Researcher: The target is a DUF5659 domain-containing protein from a marine sediment metagenome.

Target sequence: MNMNNKDTFSTSDLPLATFLYASGILLEEIQDIPNEYRKKVFVFSIPPDELLADFQSGNAHINVLALNNAQNTLKGLVNQR

Starting binder: MSPEEEERRWFLEQQAATFFFGVRHGLETEEDRQILIAMGEENMAEYEEMGMTELYNRVSQTVEALKNA

Predicted complex (target, then binder):
């Protein structure tokens, strides 16, 4: 059963969003930023702390195929809205 | 420029950052190299269509480096 008050992790940084998606983190929704119609917010389930730390520290490694597939998926979702 | 075109330009700018992230953090094998080249070339086609010359040039330089490594 899904609850609307569930804690989430949000980002407008597409490289981070693509990394999280490629790493298997559930994308819950995409939101528009009020008064900034050109930008999107990607809302994910809370990722493991270590995954975020790896990205932020520049120590992340990613499977390139998964990254490319994630980018294409996110592009499709944004374009269909 | 339409709101839809502005949104597409924003997304395309972010795609370049994703491509550079992949080059920096994902390149391990020749198969990875080929996937990254394809990603960059697809991005370049979009940048050319949208007239995003500076971004086209930056991505093109990286794609050429990948091809010549």
């Amino acid at each position: 059963m899904n609850m609307n008050n569930k804690d989430t992790f949000s980002t407008s940084d597409l490289p981070l969003a693509t990394f999280l998606y490629a790493s298997g983190i559930l994308l819950e929704e995409i939101q528009d930023i009020p008064n900034e119609y050109r930008k999107k917010v990607f809302v994910f389930s809370i990722p493991p702390d270590e995954l975020l730390a790896d990205f932020q520290s520049g120590n992340a490694h990613i499977n390139v195929l998964a990254l490319n597939n994630a980018q294409n998926t996110l592009k499709g979702l944004v374009n269909q809205r | 420029m339409s709101p839809e075109e502005e949104e597409r330009r924003w997304f395309l700018e972010q795609q370049a950052a994703t491509f550079f992230f992949g080059v920096r953090h994902g390149l391990e094998t020749e198969e990875d190299r080929q996937i990254l080249i394809a990603m960059g070339e697809e991005n370049m086609a979009e940048y050319e269509e949208m007239g995003m010359t500076e971004l086209y040039n930056r991505v093109s330089q990286t794609v050429e480096a990948l091809k010549n490594a």

Modeller: Every structure and binding outcome here is a computed prediction, and nothing is measured.

Researcher: Take Q15L/H25N, in the binder's first helix. Q15 lies against target Q71, while H25 meets target G58 and hydrogen-bonds with A60, H61 and I62. Does this candidate gain or lose affinity?

Modeller: It gains a great deal of predicted affinity and becomes the reference. L15 adds target L14 and K75, plausibly burying more nonpolar surface. N25 bonds to the target backbone at G58, A60 and I62. Either mutation could be responsible.

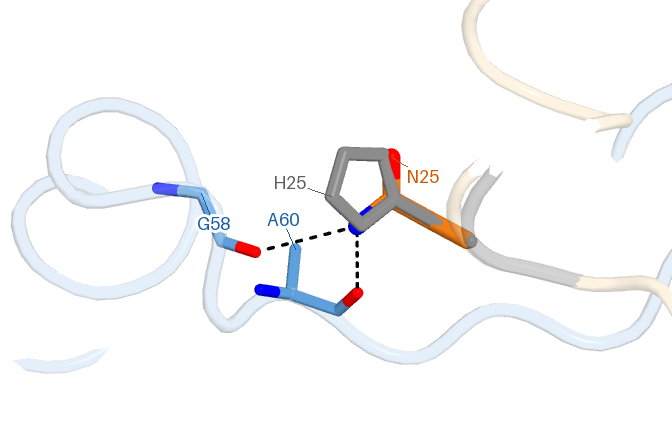
H25N beside target G58 and A60, with the old side chain gray, the new one orange and target residues blue. Here and below, any dashes link polar atoms that lie close in one sampled model; a bond that most other predictions lack is treated as absent in the text.

Researcher: How does binding shift with L27F/E42Y? L27, in the binder's loop, grazes target V64, and E42, in its second helix, forms a salt bridge with target K75.

Modeller: Predicted binding shifts sharply downward. F27 still only brushes V64, and Y42 gives up the salt bridge. Binder F21 also loses target I62, so the damage may extend beyond the charge pair.

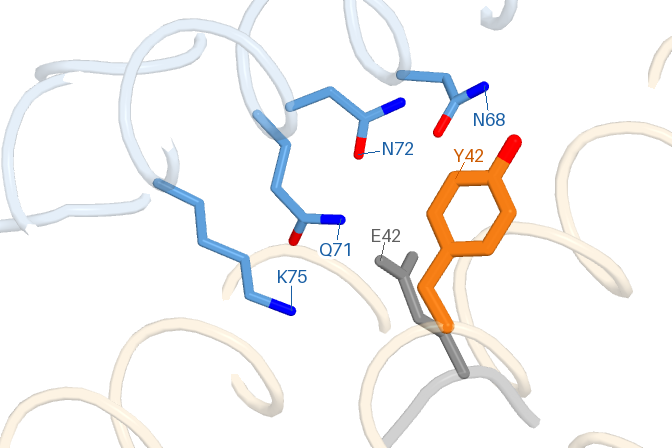
E42Y with target N68, Q71, N72 and K75.

Researcher: How does W10F/I35T look? First-helix W10 rests on target K39 and K40, and second-helix I35 on target V64, L65 and N68.

Modeller: Poor; modelled binding deteriorates. F10 finds no lasting contact, and T35 loses L65. Both are smaller, and probably cover the target less well.

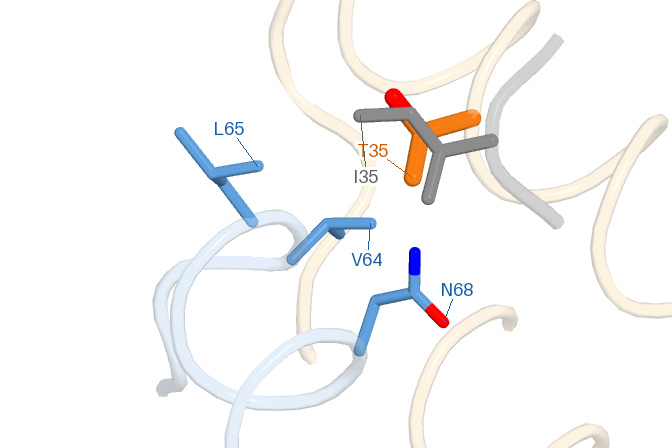
I35T with target V64, L65 and N68.

Researcher: Does Q14M/E28W gain or lose affinity? First-helix Q14 touches target L14 and hydrogen-bonds to its backbone. E28, in the loop, leans on target H61.

Modeller: It loses heavily in the prediction. M14 stays against L14 but lacks the amide for that bond, and W28 leaves H61. Both sites may prefer their polar residues.

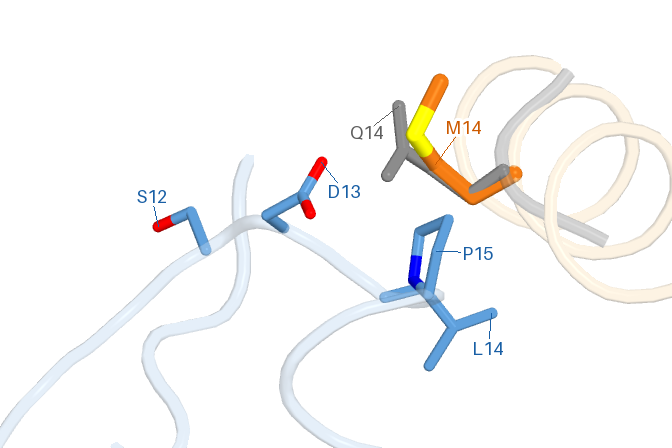
Q14M with target S12, D13, L14 and P15.

Researcher: Does binding shift with E4D/L15Y? Near the binder's start, E4 skims target R38, while L15 meets target L14, Q71 and K75.

Modeller: Predicted binding hardly shifts, so the reference stays. D4 has no stable partner, and Y15 keeps leucine's neighbours, suggesting room for a ring there.

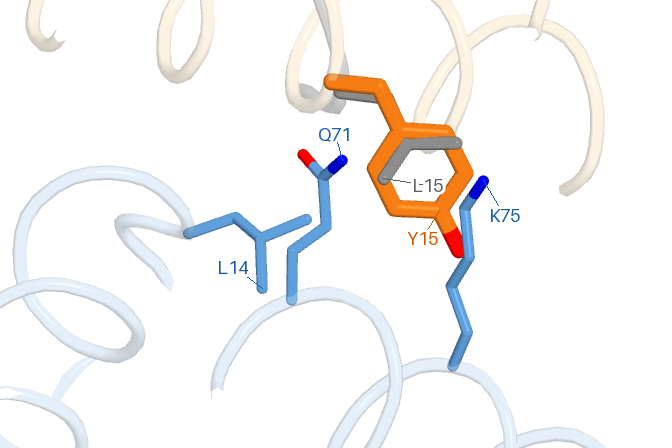
L15Y with target L14, Q71 and K75.

Researcher: How about I35V/L36M, in the second helix? I35 spans target V64, L65 and N68, and L36 touches V64.

Modeller: Very poor; computed binding deteriorates steeply. Both new residues touch only V64. Valine, a carbon short of isoleucine, seems unable to reach along the target helix, though M36 may share the blame.

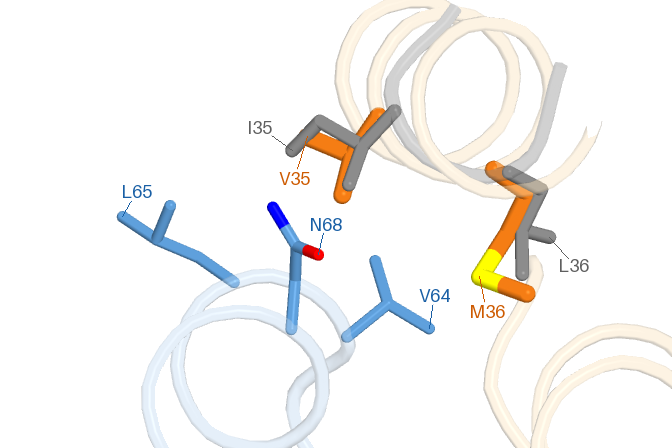
I35V/L36M with target V64, L65 and N68.

Researcher: Does F21L/I35P gain or lose? First-helix F21 nestles among target F19, F55, A60, I62 and L67, and I35 again covers V64, L65 and N68.

Modeller: It loses much of its predicted affinity. L21 picks up target P15 but drops F19, A60 and L67, probably underfilling this hydrophobic pocket. P35 loses N68, and proline may also distort the binder's helix.

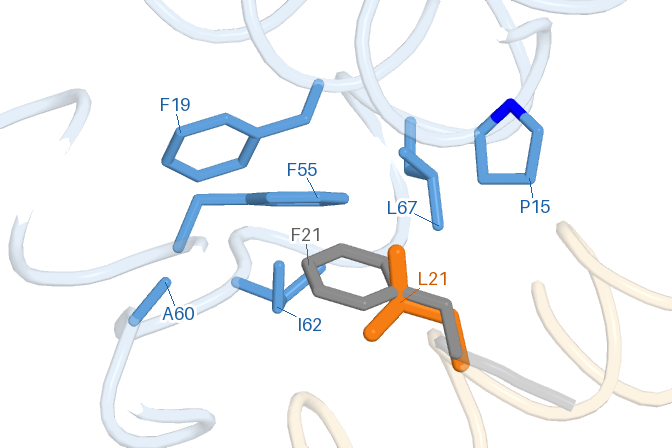
F21L with target P15, F19, F55, A60, I62 and L67.

Researcher: Which way does binding shift with F19Y/N43D? The binder's first-helix F19 just reaches target Q71, and second-helix N43 hydrogen-bonds to target K75.

Modeller: Downward, in the prediction. Y19 has no persistent contact. D43 merely grazes Q71, despite a charge that might suit K75, and binder L15 loses target L14 and K75. The cause could lie with either mutation.

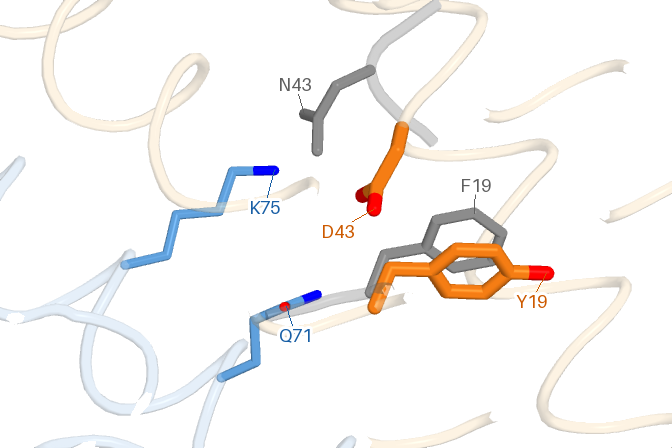
N43D and F19Y with target Q71 and K75.

Researcher: How does E28D/M39R look? E28 sits against target H61, and second-helix M39 against target N68.

Modeller: Unfavorable; expected binding weakens. D28 appears too short for H61. R39 hydrogen-bonds to target N68 and N72 and touches Q71, but binder L15, E42 and N43 lose target K75, perhaps because arginine brings a like charge nearby.

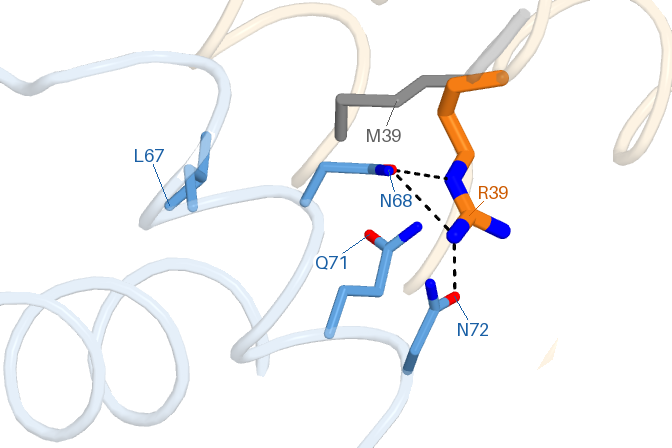
M39R with target L67, N68, Q71 and N72.

Researcher: Does T18I/N43L gain or lose affinity? The binder's first-helix T18 contacts target P15, T18 and L67, and N43 bonds to target K75.

Modeller: Neither; predicted affinity is about conserved, and the reference stands. I18 adds target L14 and Q71, while L43 leaves the interface. Either the effects cancel or neither matters much.

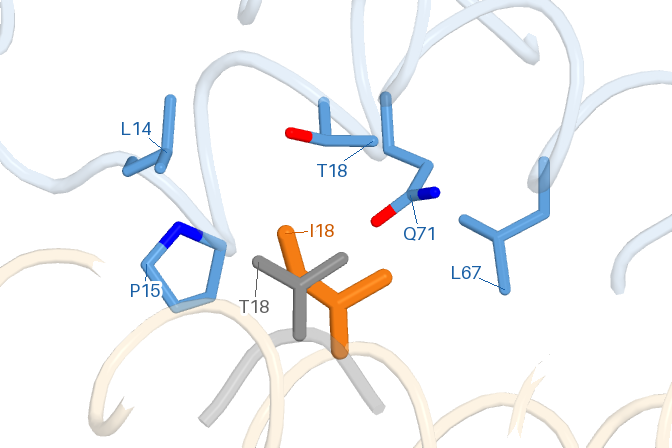
T18I with target L14, P15, T18, L67 and Q71.

Researcher: How does binding shift with G22V/E42Q? First-helix G22 lies just within reach of target V64 and L67, and E42 pairs with target K75.

Modeller: Far downward in the prediction, and the binder's placement is too uncertain to read contacts from. Valine may crowd a spot where glycine lets the helices approach closely, and glutamine removes a charge, but both explanations are tentative.

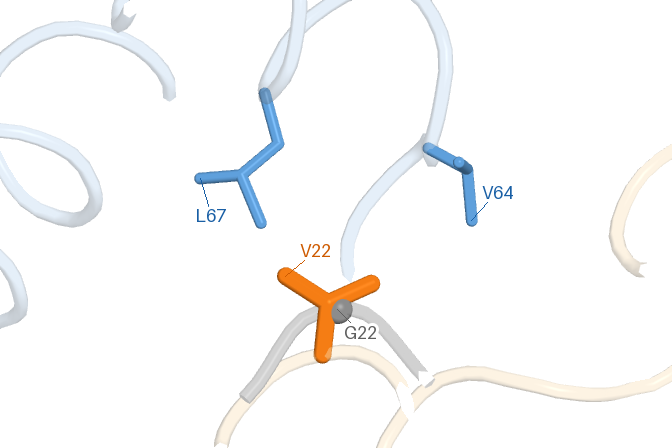
G22V with target V64 and L67.

Researcher: How does F11V/N25R look? First-helix F11 covers target L14, K75 and V78, and N25 bonds to the target backbone at G58, A60 and I62.

Modeller: Very poor; modelled binding falls a long way. R25 keeps those bonds and adds target N59 and H61, but V11 loses steady contact altogether. The short valine is the likelier culprit, though it isn't isolated.

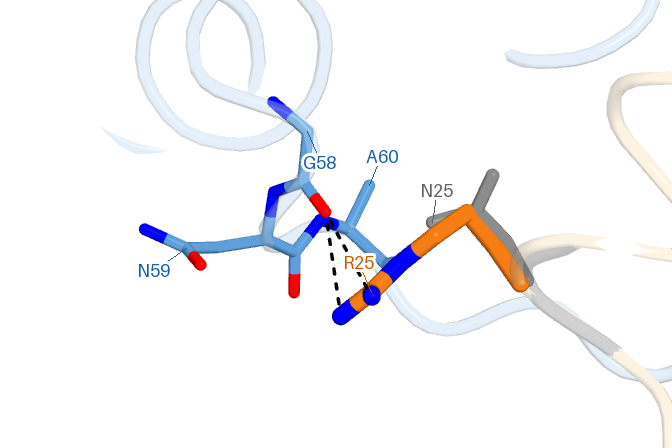
N25R with target G58, N59 and A60.

Researcher: Does E6M/N25M gain or lose? First-helix E6 brushes target Y37, and N25's side chain bonds to target G58 and A60.

Modeller: Neither; computed affinity is roughly conserved, so nothing carries forward. M6 settles against Y37. M25 lies along target G58, N59 and A60 and keeps the backbone bond to I62, so packing may substitute for asparagine's side-chain bonds.

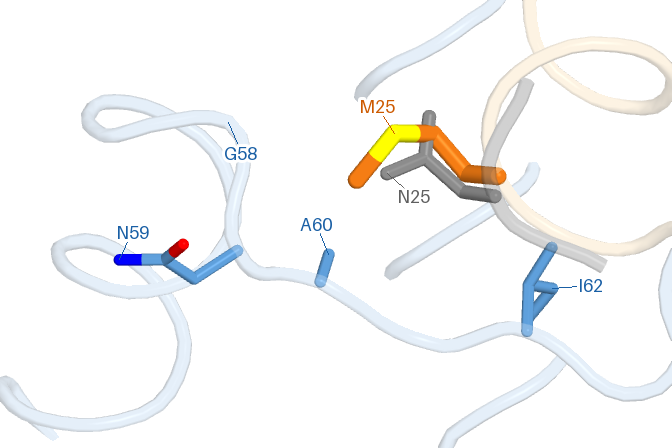
N25M with target G58, N59, A60 and I62.

Researcher: Does binding shift with Q14H/T18M? Q14 bonds to the backbone of target L14, and binder T18 meets target P15, T18 and L67.

Modeller: It is predicted to shift downward. H14 touches L14 and P15 without the hydrogen bond, and M18 finds no new partners. Binder L15 also loses target L14 and K75, so the longer methionine or the missing bond may unsettle the helix.

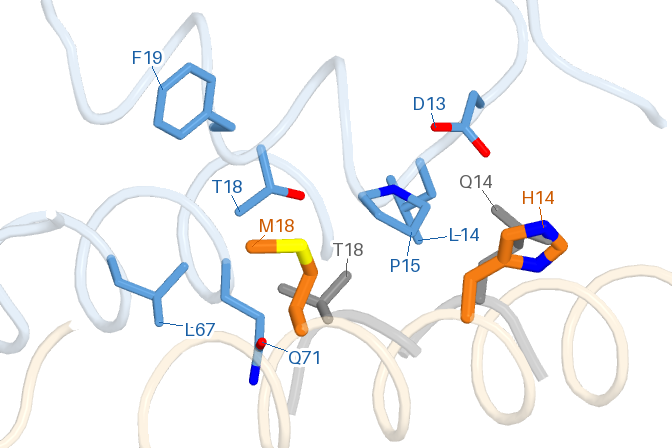
T18M and Q14H with target L14, P15, T18, L67 and Q71.

Researcher: How does E4K/F11L look? E4 only skims target R38, and F11 contacts target L14, K75 and V78.

Modeller: Promising; predicted binding improves, and this is the new reference. K4 has no steady partner and L11 keeps only V78, while binder W10 gains target F42. Leucine might let the helix seat better, but the contacts don't clearly explain the gain.

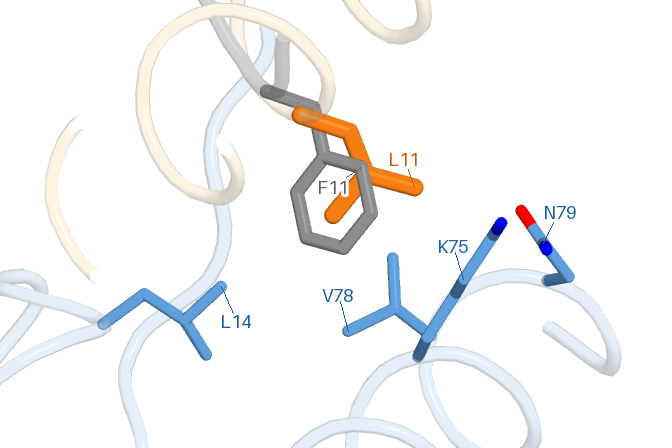
F11L with target L14, K75, V78 and N79.

Researcher: Does F21I/M39N gain or lose affinity? F21 occupies the target pocket of F19, F55, A60, I62 and L67, and M39 touches target N68.

Modeller: The predicted loss is large. I21 reaches only target P15 and F55, while N39 trades N68 for a hydrogen bond to target Q71. Like leucine, isoleucine probably leaves too much of the pocket empty.

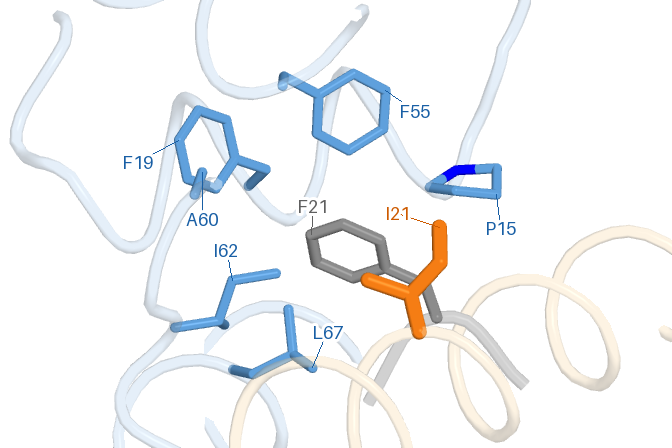
F21I with target P15, F19, F55, A60, I62 and L67.

Researcher: How does binding shift with L11Q/Q14R? L11 rests on target V78, and Q14 has its bond to the backbone of target L14.

Modeller: Steeply downward, as modelled. Polar Q11 scarcely meets V78. R14 forms a salt bridge with target D13 but loses the backbone bond, and binder E7 and W10 part from target K40. The new charge pair apparently can't make up for that.

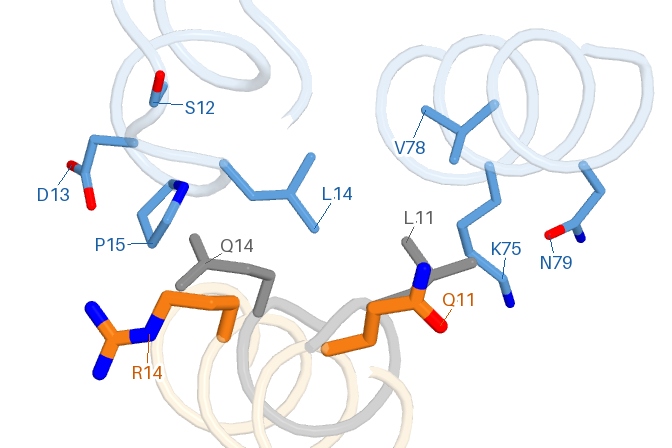
Q14R and L11Q with target D13, L14, P15, K75 and V78.

Researcher: How does F21W/M39I look? F21 sits among target F19, F55, A60, I62 and L67, and M39 beside target N68.

Modeller: Promising; predicted binding strengthens, making this the reference. W21 keeps all of phenylalanine's partners and adds target P15, while I39 holds N68. The larger ring probably fills the pocket better, though I39 may contribute. Binder E42 loses its salt bridge to target K75, so that link seems dispensable.

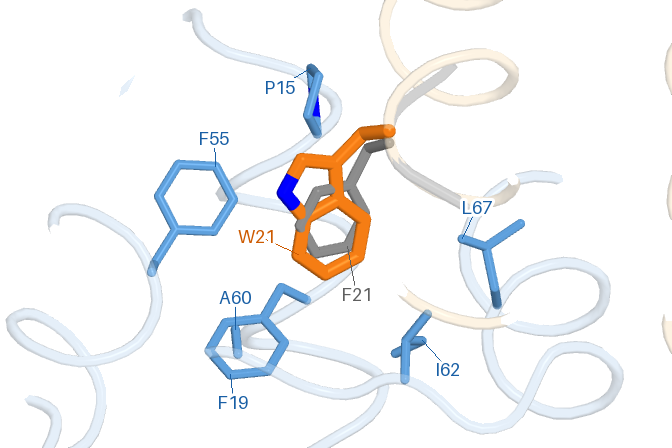
F21W with target P15, F19, F55, A60, I62 and L67.

Researcher: Does E6D/E28I gain or lose? E6 lightly touches target Y37 and R38, and E28 lies against target H61 and hydrogen-bonds to it.

Modeller: It loses a great deal of predicted affinity. D6 gains a hydrogen bond to Y37, but I28 abandons H61. Every replacement for E28 loses that contact, which suggests glutamate's reach and polarity matter, although none comes alone.

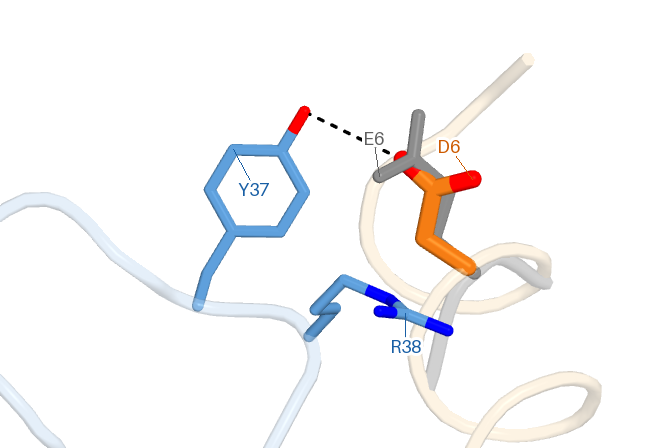
E6D with target Y37 and R38.

Researcher: Which design is best overall, and what does this target want?

Modeller: The best carries E4K/F11L/Q15L/F21W/H25N/M39I. It has a confidently modelled interface and is predicted to bind far better than the start.

Final binder: MSPKEEERRWLLEQLAATFFWGVRNGLETEEDRQILIAIGEENMAEYEEMGMTELYNRVSQTVEALKNA

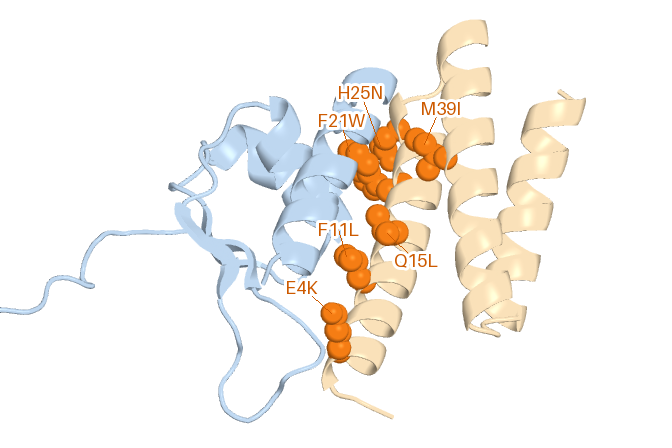
The final complex, with the target pale blue, the binder pale orange and the side chains that differ from the start as orange spheres.

Modeller: The mutations come in pairs, so single-position preferences are inferences. The predictions favor a large aromatic at binder position 21, ideally tryptophan, in the target pocket of P15, F19, F55, A60, I62 and L67. Along that helix they favor W10 against target R38 to K40 and F42, leucine at 11 against target V78, and leucine or tyrosine at 15 by target L14, Q71 and K75. Threonine or isoleucine suits position 18. On the second helix, I35 covers target V64 and L65, and I39 meets target N68.

The favored polar contacts are binder Q14 to the backbone of target L14, E28 to target H61, and position 25 to the target loop around I62, where asparagine or methionine serves. The best design also has salt bridges from binder E7 to target K40 and from E46 to target K75.

The predictions argue against smaller side chains at binder positions 10, 21 and 35, valine or glutamine at 11, arginine or asparagine at 39, and replacing Q14 or E28. More tentatively, they favor keeping G22 and E42. An added hydrogen bond or salt bridge is not enough when existing contacts are lost along the way.